# Antibody variants against an ArsR-type helix-turn-helix protein

The target was an HTH arsR-type domain-containing protein from unclassified Candidatus Saccharibacteria, possibly a single domain of it.

Target sequence: MGEIQDIFYSLSDNSRLQIVQLLEQYENISVGELADALSLSSAAISQHMRMLEYAGVVRKERHGQRTCYQLQTQNPFIQDVLAIIHNSQIIYG

Starting antibody Fv, with its heavy (HC) and light (LC) chains each numbered sequentially: VH: EVQLQQSGAELVRPGALVKLSCKASGFTDTSYTTHWVKQRPEQGLEWIGWIFPNLNVKIYDPRFRGKASITADTSSNTAYLQLSSLTSEDAAVYYCATLQNRFRGKSVYWGQGTTLTVSA VL: DIQMTQSPSSLFASLGGKVTITCKASQDIINDPAWFQHKPGKGPRLLIHYKPSLEPGIPSRFSGSGSGRDYSFSISNLEPEDIATYYCLQDSSPGTFGGGTKLEIK

Predicted starting complex, target first:
Amino acid sequence: MGEIQDIFYSLSDNSRLQIVQLLEQYENISVGELADALSLSSAAISQHMRMLEYAGVVRKERHGQRTCYQLQTQNPFIQDVLAIIHNSQIIYG
Amino acid sequence: EVQLQQSGAELVRPGALVKLSCKASGFTDTSYTTHWVKQRPEQGLEWIGWIFPNLNVKIYDPRFRGKASITADTSSNTAYLQLSSLTSEDAAVYYCATLQNRFRGKSVYWGQGTTLTVSA
Amino acid sequence: DIQMTQSPSSLFASLGGKVTITCKASQDIINDPAWFQHKPGKGPRLLIHYKPSLEPGIPSRFSGSGSGRDYSFSISNLEPEDIATYYCLQDSSPGTFGGGTKLEIK
């Protein structure tokens, strides 16, 4: 129950909603590419990803020097939330 | 039935600029990315970059920065690839592809390709 | 950039036989590479996506395996329609293709 509140809190930000949309389109997008795409610093992206990770929306994966994030789509609730975001025409427009 | 229709073959001079188009039709879900791929004769495929028009996000392979510019017109469901300062190394077939990479399923559609010839 | 070294560049094989194509990444990649079939005059066709599973409608005689940096793609029970060039694609950004493998069947 607190898990649900944490998920919604982590997604109550325009940048984090955009990050989730980009991860859905290109799962292996790097922190640097997210920073460039959203005109944010790498530090800001990392902070956003940490918030999403603590809420269980993404999982951090490290491969050598490379850090990537993946959506936790094995969680049915996360799938439902992602579907709502996808189907909304104007949530974060 | 999703279809990608690419613009016709181009014959251009070195140093010129060309803009190739890729029109998508038949999508029921307008949340997709468009990718551009280059194929030279006797060579493999090279990924150029992609655009996600919903967020106006563009990502390029570093080898194509300064050469390629990807844009989209959402009102006509058309993506564009602009190539500048053309040389013989730019002569190739260029493909567009659309991708919906969602957890519910993956859909990939390809255009027919556009042949670009660069002549002295 | 992650380079994909694909081997061999060309193959000759017999109908009903089996071929194996390899791709080696220059560094560890997160997802298994996708595998595409390309025939002249047509756009490439996705066979196996990066979560190593077949695309719907693709015969089970196509398979992919591997981990870390070393990946392979196999076609068993070769048919004439399998004459094509095959590519691996790693999708860590920027995405990169292998050099391709031209398959001919005698």
């Amino acid at each position: 129950m607190g898990e649900i509140q944490d998920i919604f809190y982590s997604l109550s930000d325009n940048s984090r909603l955009q990050i989730v949309q980009l991860l859905e389109q290109y799962e292996n997008i790097s922190v640097g590419e997210l920073a460039d795409a959203l005109s944010l610093s790498s530090a800001a992206i990392s902070q956003h990803m940490r918030m999403l990770e603590y809420a269980g929306v993404v999982r951090k994966e490290r491969h050598g020097q490379r850090t990537c994030y993946q959506l936790q789509t094995q969680n049915p609730f996360i799938q439902d939330v992602l579907a709502i975001i996808h189907n909304s025409q104007i949530i974060y427009g | 039935e999703v279809q990608l229709q690419q613009s016709g073959a181009e014959l251009v001079r070195p140093g010129a600029l060309v803009k190739l188009s890729c029109k998508a039709s038949g999508f029921t879900d307008t949340s997709y990315t468009t990718h551009w791929v280059k194929q030279r004769p006797e060579q493999g495929l090279e990924w150029i970059g992609w655009i996600f028009p919903n967020l106006n996000v563009k990502i390029y392979d570093p080898r194509f920065r300064g050469k390629a510019s990807i844009t989209a017109d959402t009102s006509s469901n058309t993506a564009y690839l602009q190539l500048s300062s053309l040389t013989s190394e730019d002569a190739a077939v260029y493909y567009c592809a659309t991708l919906q990479n969602r957890f519910r399923g993956k859909s990939v559609y390809w255009g027919q390709g556009t042949t670009l010839t660069v002549s002295a | 950039d992650i380079q994909m070294t694909q081997s061999p560049s060309s193959l000759f094989a017999s109908l009903g036989g089996k071929v194996t194509i390899t791709c080696k990444a220059s560094q560890d990649i997160i997802n298994d590479p996708a595998w595409f079939q390309h025939k002249p005059g047509k756009g490439p066709r996705l066979l196996i996506h990066y979560k190593p599973s077949l695309e719907p409608g693709i015969p089970s005689r196509f398979s992919g395996s591997g981990s870390g940096r070393d990946y392979s793609f196999s076609i068993s029970n070769l048919e004439p329609e399998d004459i094509a060039t095959y590519y691996c694609l790693q999708d860590s950004s920027p995405g990169t293709f292998g050099g391709g493998t031209k398959l001919e069947i005698k």

All structures and effects on binding described here were computed, not measured.

## HC F52Y + HC R102Y

HC F52, in CDR-H2, rested against target Q25, while HC R102, in CDR-H3, had no stable contact. Predicted affinity decreased, and the starting design remained the current lead. The mutant could not be placed reliably on the target, so neither tyrosine could be singled out as the cause.

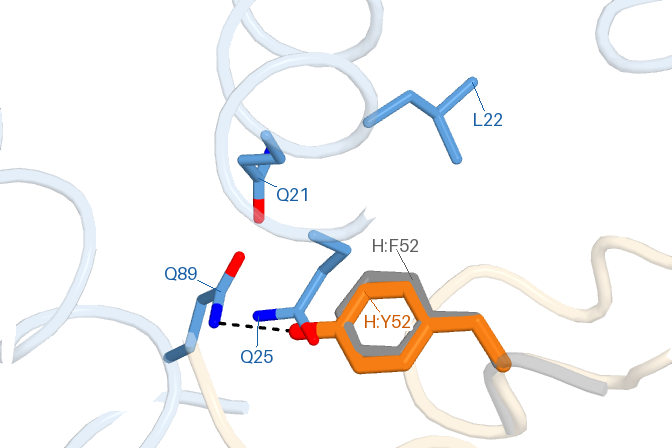
HC F52Y is shown near target Q21, L22 and Q25, with the old side chain gray, the new one orange and target residues blue. Each close-up shows one of several predicted models, with close polar atoms joined by dashes; a bond that most other predictions lack is treated as absent in the text.

## HC F52K + HC L55Y

These swaps replaced HC F52, beside target Q25, and HC L55, which lay against Q18, Q21 and L22 of the same target helix. The pair underperformed in silico and was dropped. Its binding geometry was uncertain, though a charge and a bulkier ring may have suited this uncharged patch poorly.

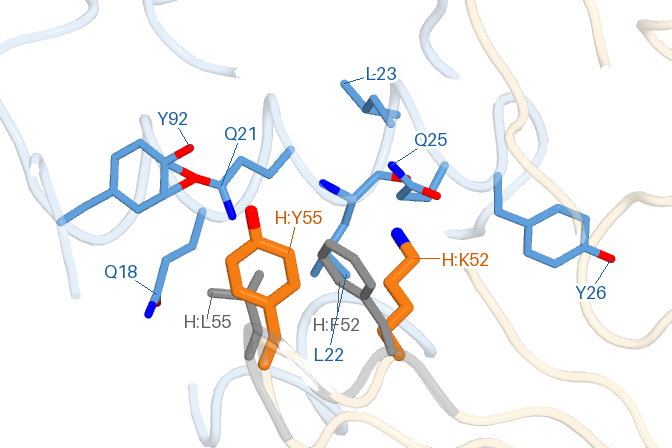
HC F52K + HC L55Y is overlaid on the earlier pose near target Q18, Q21, L22 and Q25.

## LC K51Y + LC S93K

LC K51, in CDR-L2, had no consistent partner. LC S93, in CDR-L3, touched target Y26 and hydrogen-bonded to target E33 and, through backbone, R66. The result was a predicted loss. No dependable pose emerged, but a long lysine may have been hard to fit into the serine's space.

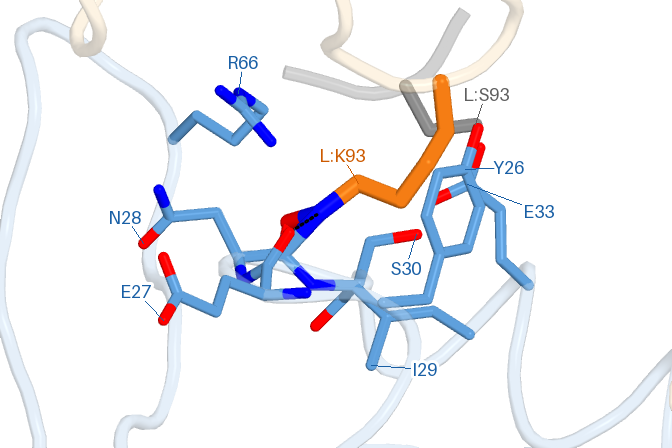
LC S93K is shown among target Y26, I29, E33 and R66.

## HC S31N + HC R102N

HC S31, in CDR-H1, hydrogen-bonded to target Q25, whereas HC R102 held no steady contact. The mutant ranked worse than the current lead. Asparagine can also form hydrogen bonds, but without a trustworthy model of the complex the decline went unexplained.

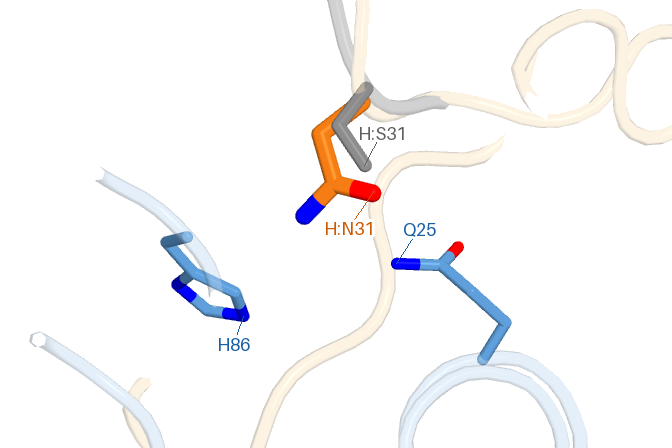
HC S31N is shown beside target Q25 and H86.

## HC I59V + HC F103P

HC I59 leaned on target I29 and E33, and HC F103, in CDR-H3, met target A83. Together the swaps were expected to hurt. The mutant's placement was unresolved. Both swaps removed nonpolar surface, and proline may also have constrained the loop.

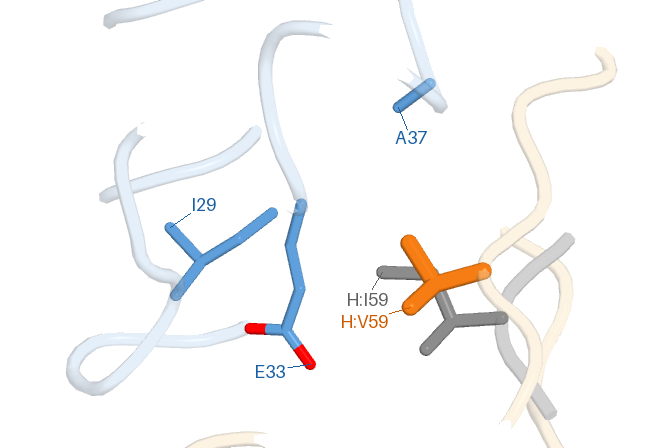
HC I59V is shown near target I29, E33 and A37.

## HC Y32D + HC L55M

HC Y32 only grazed target Q25, while HC L55 covered target Q18, Q21 and L22. Predicted affinity fell, leaving the current lead unchanged. With no credible pose, the cost of exchanging a ring for an acid could not be separated from that of a more flexible methionine.

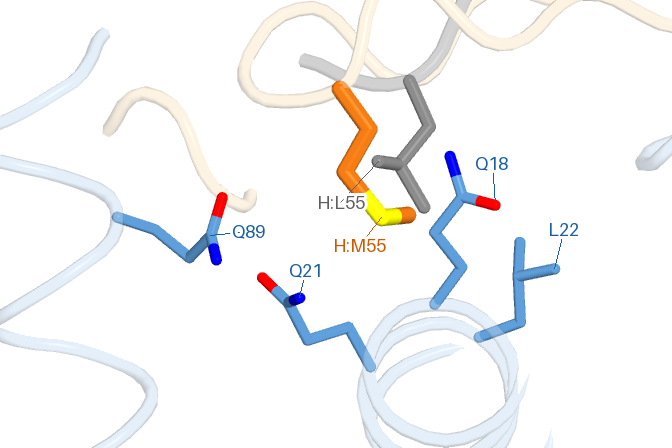
HC L55M is shown with target Q18, Q21 and L22.

## HC T33Y + LC K51N

HC T33 sat against target Q25, and LC K51 lacked a regular partner. This mutant ranked worse and was set aside. Its contacts could not be assigned with confidence, though a tyrosine might have crowded a site that held the much smaller threonine.

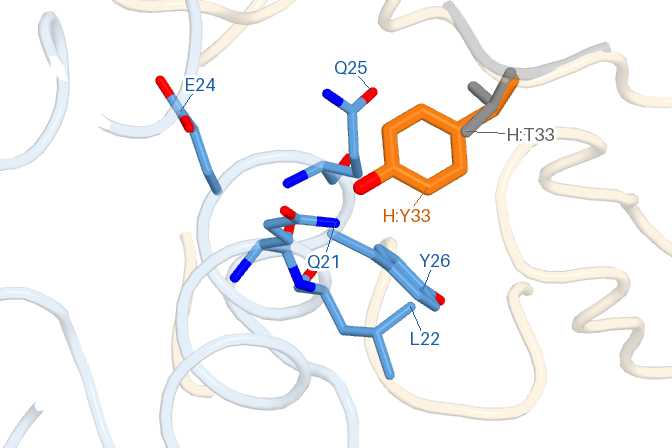
HC T33Y is overlaid on the earlier pose near target E24, Q25 and Y26.

## HC L55A + LC S93L

HC L55 contacted target Q18, Q21 and L22, and LC S93 engaged target Y26, E33 and R66. The combination brought a predicted loss and gave no reliable pose. Alanine may have left the helix underpacked, or leucine may have been too large for the serine's site.

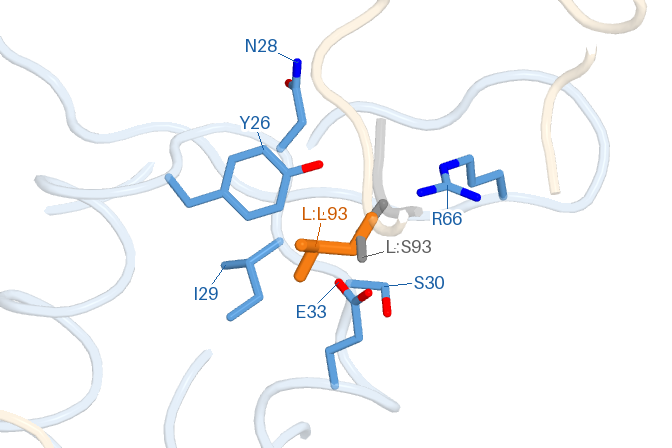
LC S93L is overlaid on the earlier pose among target Y26, I29, E33 and R66.

## HC D29I + HC F52L

HC D29 touched and hydrogen-bonded to target H86, while HC F52 lay on target Q25. The mutant underperformed in silico, so the starting design stayed. The complex was too uncertain to interpret, but isoleucine cannot make a side-chain hydrogen bond and leucine lacks a flat aromatic face. Either could have mattered.

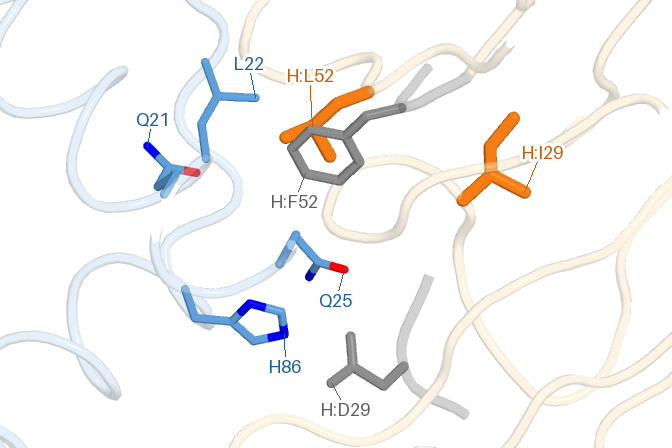
HC D29I + HC F52L is shown with target L22, Q25 and H86.

## HC N54S + LC P94K

HC N54, in CDR-H2, had no persistent contact, and LC P94, in CDR-L3, just brushed target Y26 and E33. Predicted affinity increased, and this mutant became the current lead.

LC K94 lay along target E33 and formed a salt bridge with target D36, while HC S54 only skimmed target Q89. Elsewhere, HC T33 gained hydrogen bonds to target Q25 and Y26, although HC V57 lost target L22 and LC S93 lost its backbone bond to target R66. A positive charge on an acidic helix was the likeliest benefit, but neither swap was tested alone.

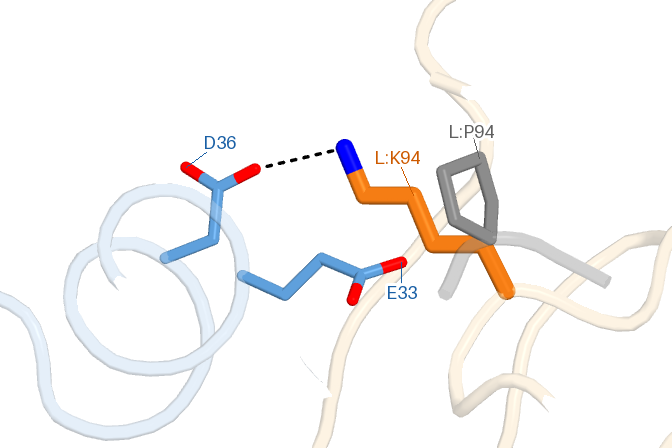
LC P94K is shown beside target E33 and D36, with the old binder overlaid on the new pose.

## LC I30Y + LC S93A

LC I30, in CDR-L1, touched target N28, H63 and C68, with a backbone hydrogen bond to N28. LC S93 met target Y26 and I29 and hydrogen-bonded to target E33. The pair outperformed the current lead in silico and replaced it.

LC Y30 settled against target H63, and LC A93 kept the contacts with target Y26 and I29 without the hydrogen bond. An unfavorable approach of LC D1 to target E33 disappeared, as did contacts of HC R102 with target E24 and LC Q27 with target R66. The contacts did not clearly explain the gain, though they suggested that a small side chain sufficed at LC 93.

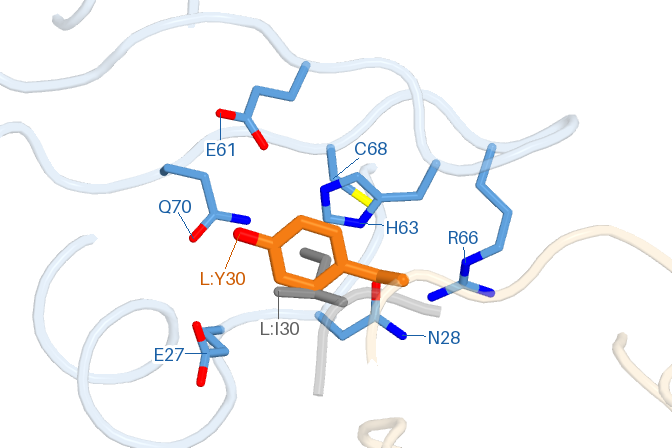
LC I30Y is shown among target E27, N28, H63 and C68.

## LC Y30I + LC S92R

The first swap reversed the tyrosine lying on target H63, and the second replaced a serine at the fringe of target Y26. The mutant ranked worse and was not kept.

LC I30 again touched target N28, H63 and C68. LC R92 formed a salt bridge with target E33 but came close to the positive target R66, and LC D91 lost its backbone hydrogen bond to target N28. Repulsion, a shifted loop or the missing ring may have outweighed the new bridge.

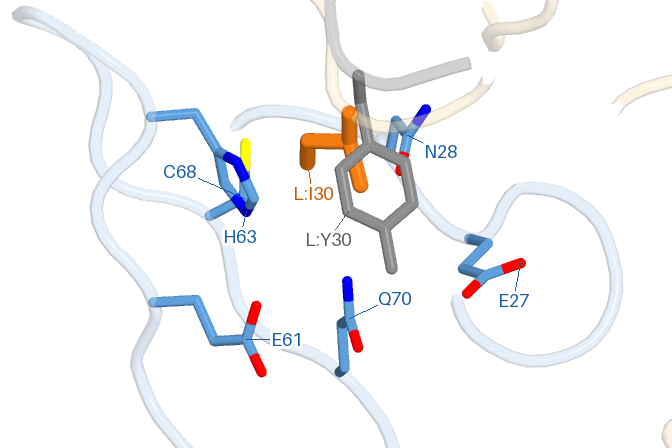
LC Y30I is shown near target E27, N28, H63 and C68.

## HC L55I + HC V57A

HC L55 lay on target Q21 and L22 with a backbone hydrogen bond to target Q18, and HC V57 touched target A37. These swaps yielded a predicted gain, and both were carried forward.

HC I55 preserved the leucine's interactions and also nestled against target Q18, while HC A57 still reached target A37. Isoleucine's branching may have fitted the helix better, or the smaller alanine may have let the loop settle.

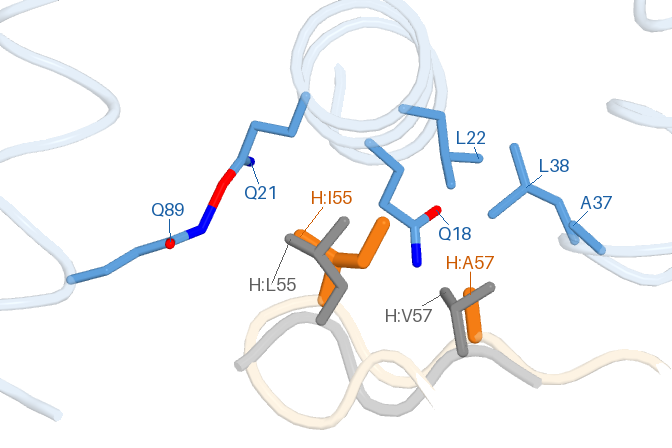
HC L55I + HC V57A is shown with target Q18, Q21, L22 and A37.

## HC Y32F + LC Y30L

HC Y32 made only glancing contact with target Q25. In the current lead, LC Y30 touched target E27, N28 and H63 and hydrogen-bonded to E27. Predicted affinity decreased, so both tyrosines were retained.

HC F32 remained marginal, and LC L30 kept target N28 and H63 but lost E27. That pointed to the LC tyrosine as the more useful one, consistent with the earlier reversal, although neither mutant isolated it.

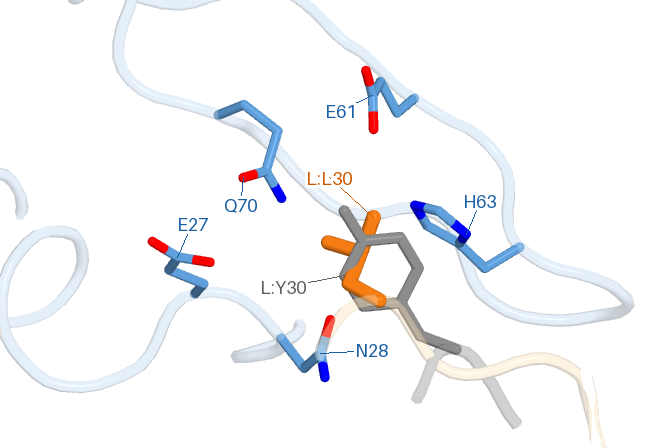
LC Y30L is shown beside target E27, N28 and H63.

## HC F52Y + LC D32Y

HC F52 now rested on target L22 and Q25, while LC D32, in CDR-L1, had no lasting contact. The mutant ranked about level with the current lead, which was kept.

HC Y52 made the same contacts as phenylalanine, and LC Y32 found no steady partner. The extra hydroxyl at HC 52 appeared tolerable here, so the first mutant's loss may have reflected HC R102Y or the different background.

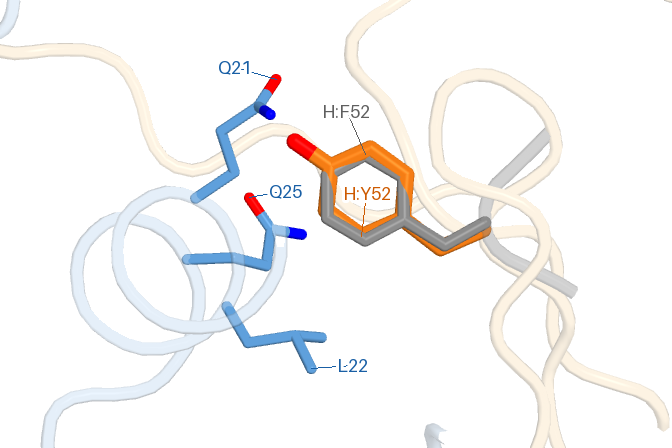
HC F52Y is shown against target Q21, L22 and Q25.

## HC S31N + HC L99R

HC S31 lightly touched target Q25 and H86. HC L99, in CDR-H3, lay against target Y26 and made a backbone hydrogen bond to target Q25. Predicted affinity was essentially unchanged, and neither swap was adopted.

HC N31 hydrogen-bonded to target H86, HC R99 added a bond to the backbone of target Q25, and HC K106 gained a salt bridge with target E27. However, HC T33 lost its packing against target Y26, and LC D91 its backbone bond to target N28. These changes may have cancelled, especially as new polar contacts must repay the cost of shedding water.

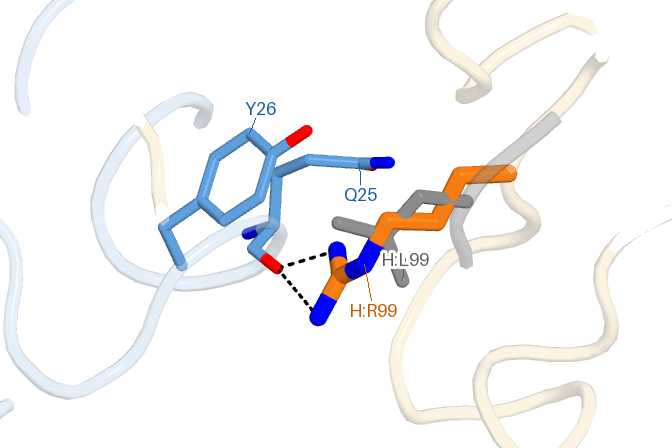
HC L99R is shown with target Q25 and Y26.

## The resulting design

The best design carried HC N54S + HC L55I + HC V57A + LC I30Y + LC S93A + LC P94K. It ranked far better than the start, and its predicted interface was moderately confident.

Final sequence: VH: EVQLQQSGAELVRPGALVKLSCKASGFTDTSYTTHWVKQRPEQGLEWIGWIFPSINAKIYDPRFRGKASITADTSSNTAYLQLSSLTSEDAAVYYCATLQNRFRGKSVYWGQGTTLTVSA VL: DIQMTQSPSSLFASLGGKVTITCKASQDIYNDPAWFQHKPGKGPRLLIHYKPSLEPGIPSRFSGSGSGRDYSFSISNLEPEDIATYYCLQDSAKGTFGGGTKLEIK

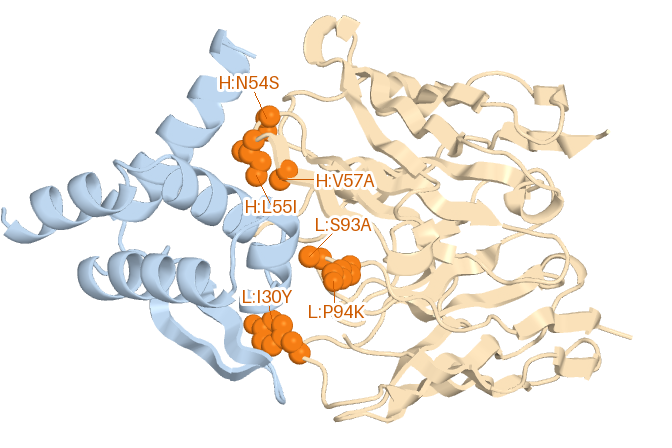
The whole final complex is shown with the target pale blue, the binder pale orange and the changed side chains as orange spheres.

## What the predictions favored for this target

The predictions favored close packing along the target helix bearing Q18, L22 and Q25, with isoleucine at HC 55 and an aromatic ring at HC 52. Target Q25 and Y26 formed a hub, where HC T33, H35, W50 and L99 supplied hydrogen bonds and nonpolar surface. At the edges, HC D29 bonded to target H86, and HC F103 covered target E24, L71 and T73. Alanine sufficed at HC 57, facing target A37, and at LC 93, facing target Y26 and I29.

The target's acidic residues were met by positive charges: LC K94 and HC R65 paired with D36, and LC K51 with E27. Tyrosine was preferred at LC 30, apparently because it could both lie on target H63 and hydrogen-bond to target E27.

Swaps were always tested in pairs, so the cautions remained inferences. The predictions argued against long side chains at LC 93, a bulky ring at HC 33, and lysine or leucine at HC 52. They also disfavored alanine, methionine or tyrosine at HC 55, and arginine at LC 92, near target R66. Extra polar contacts brought no predicted gain when they came at the expense of the backbone bond between LC D91 and target N28.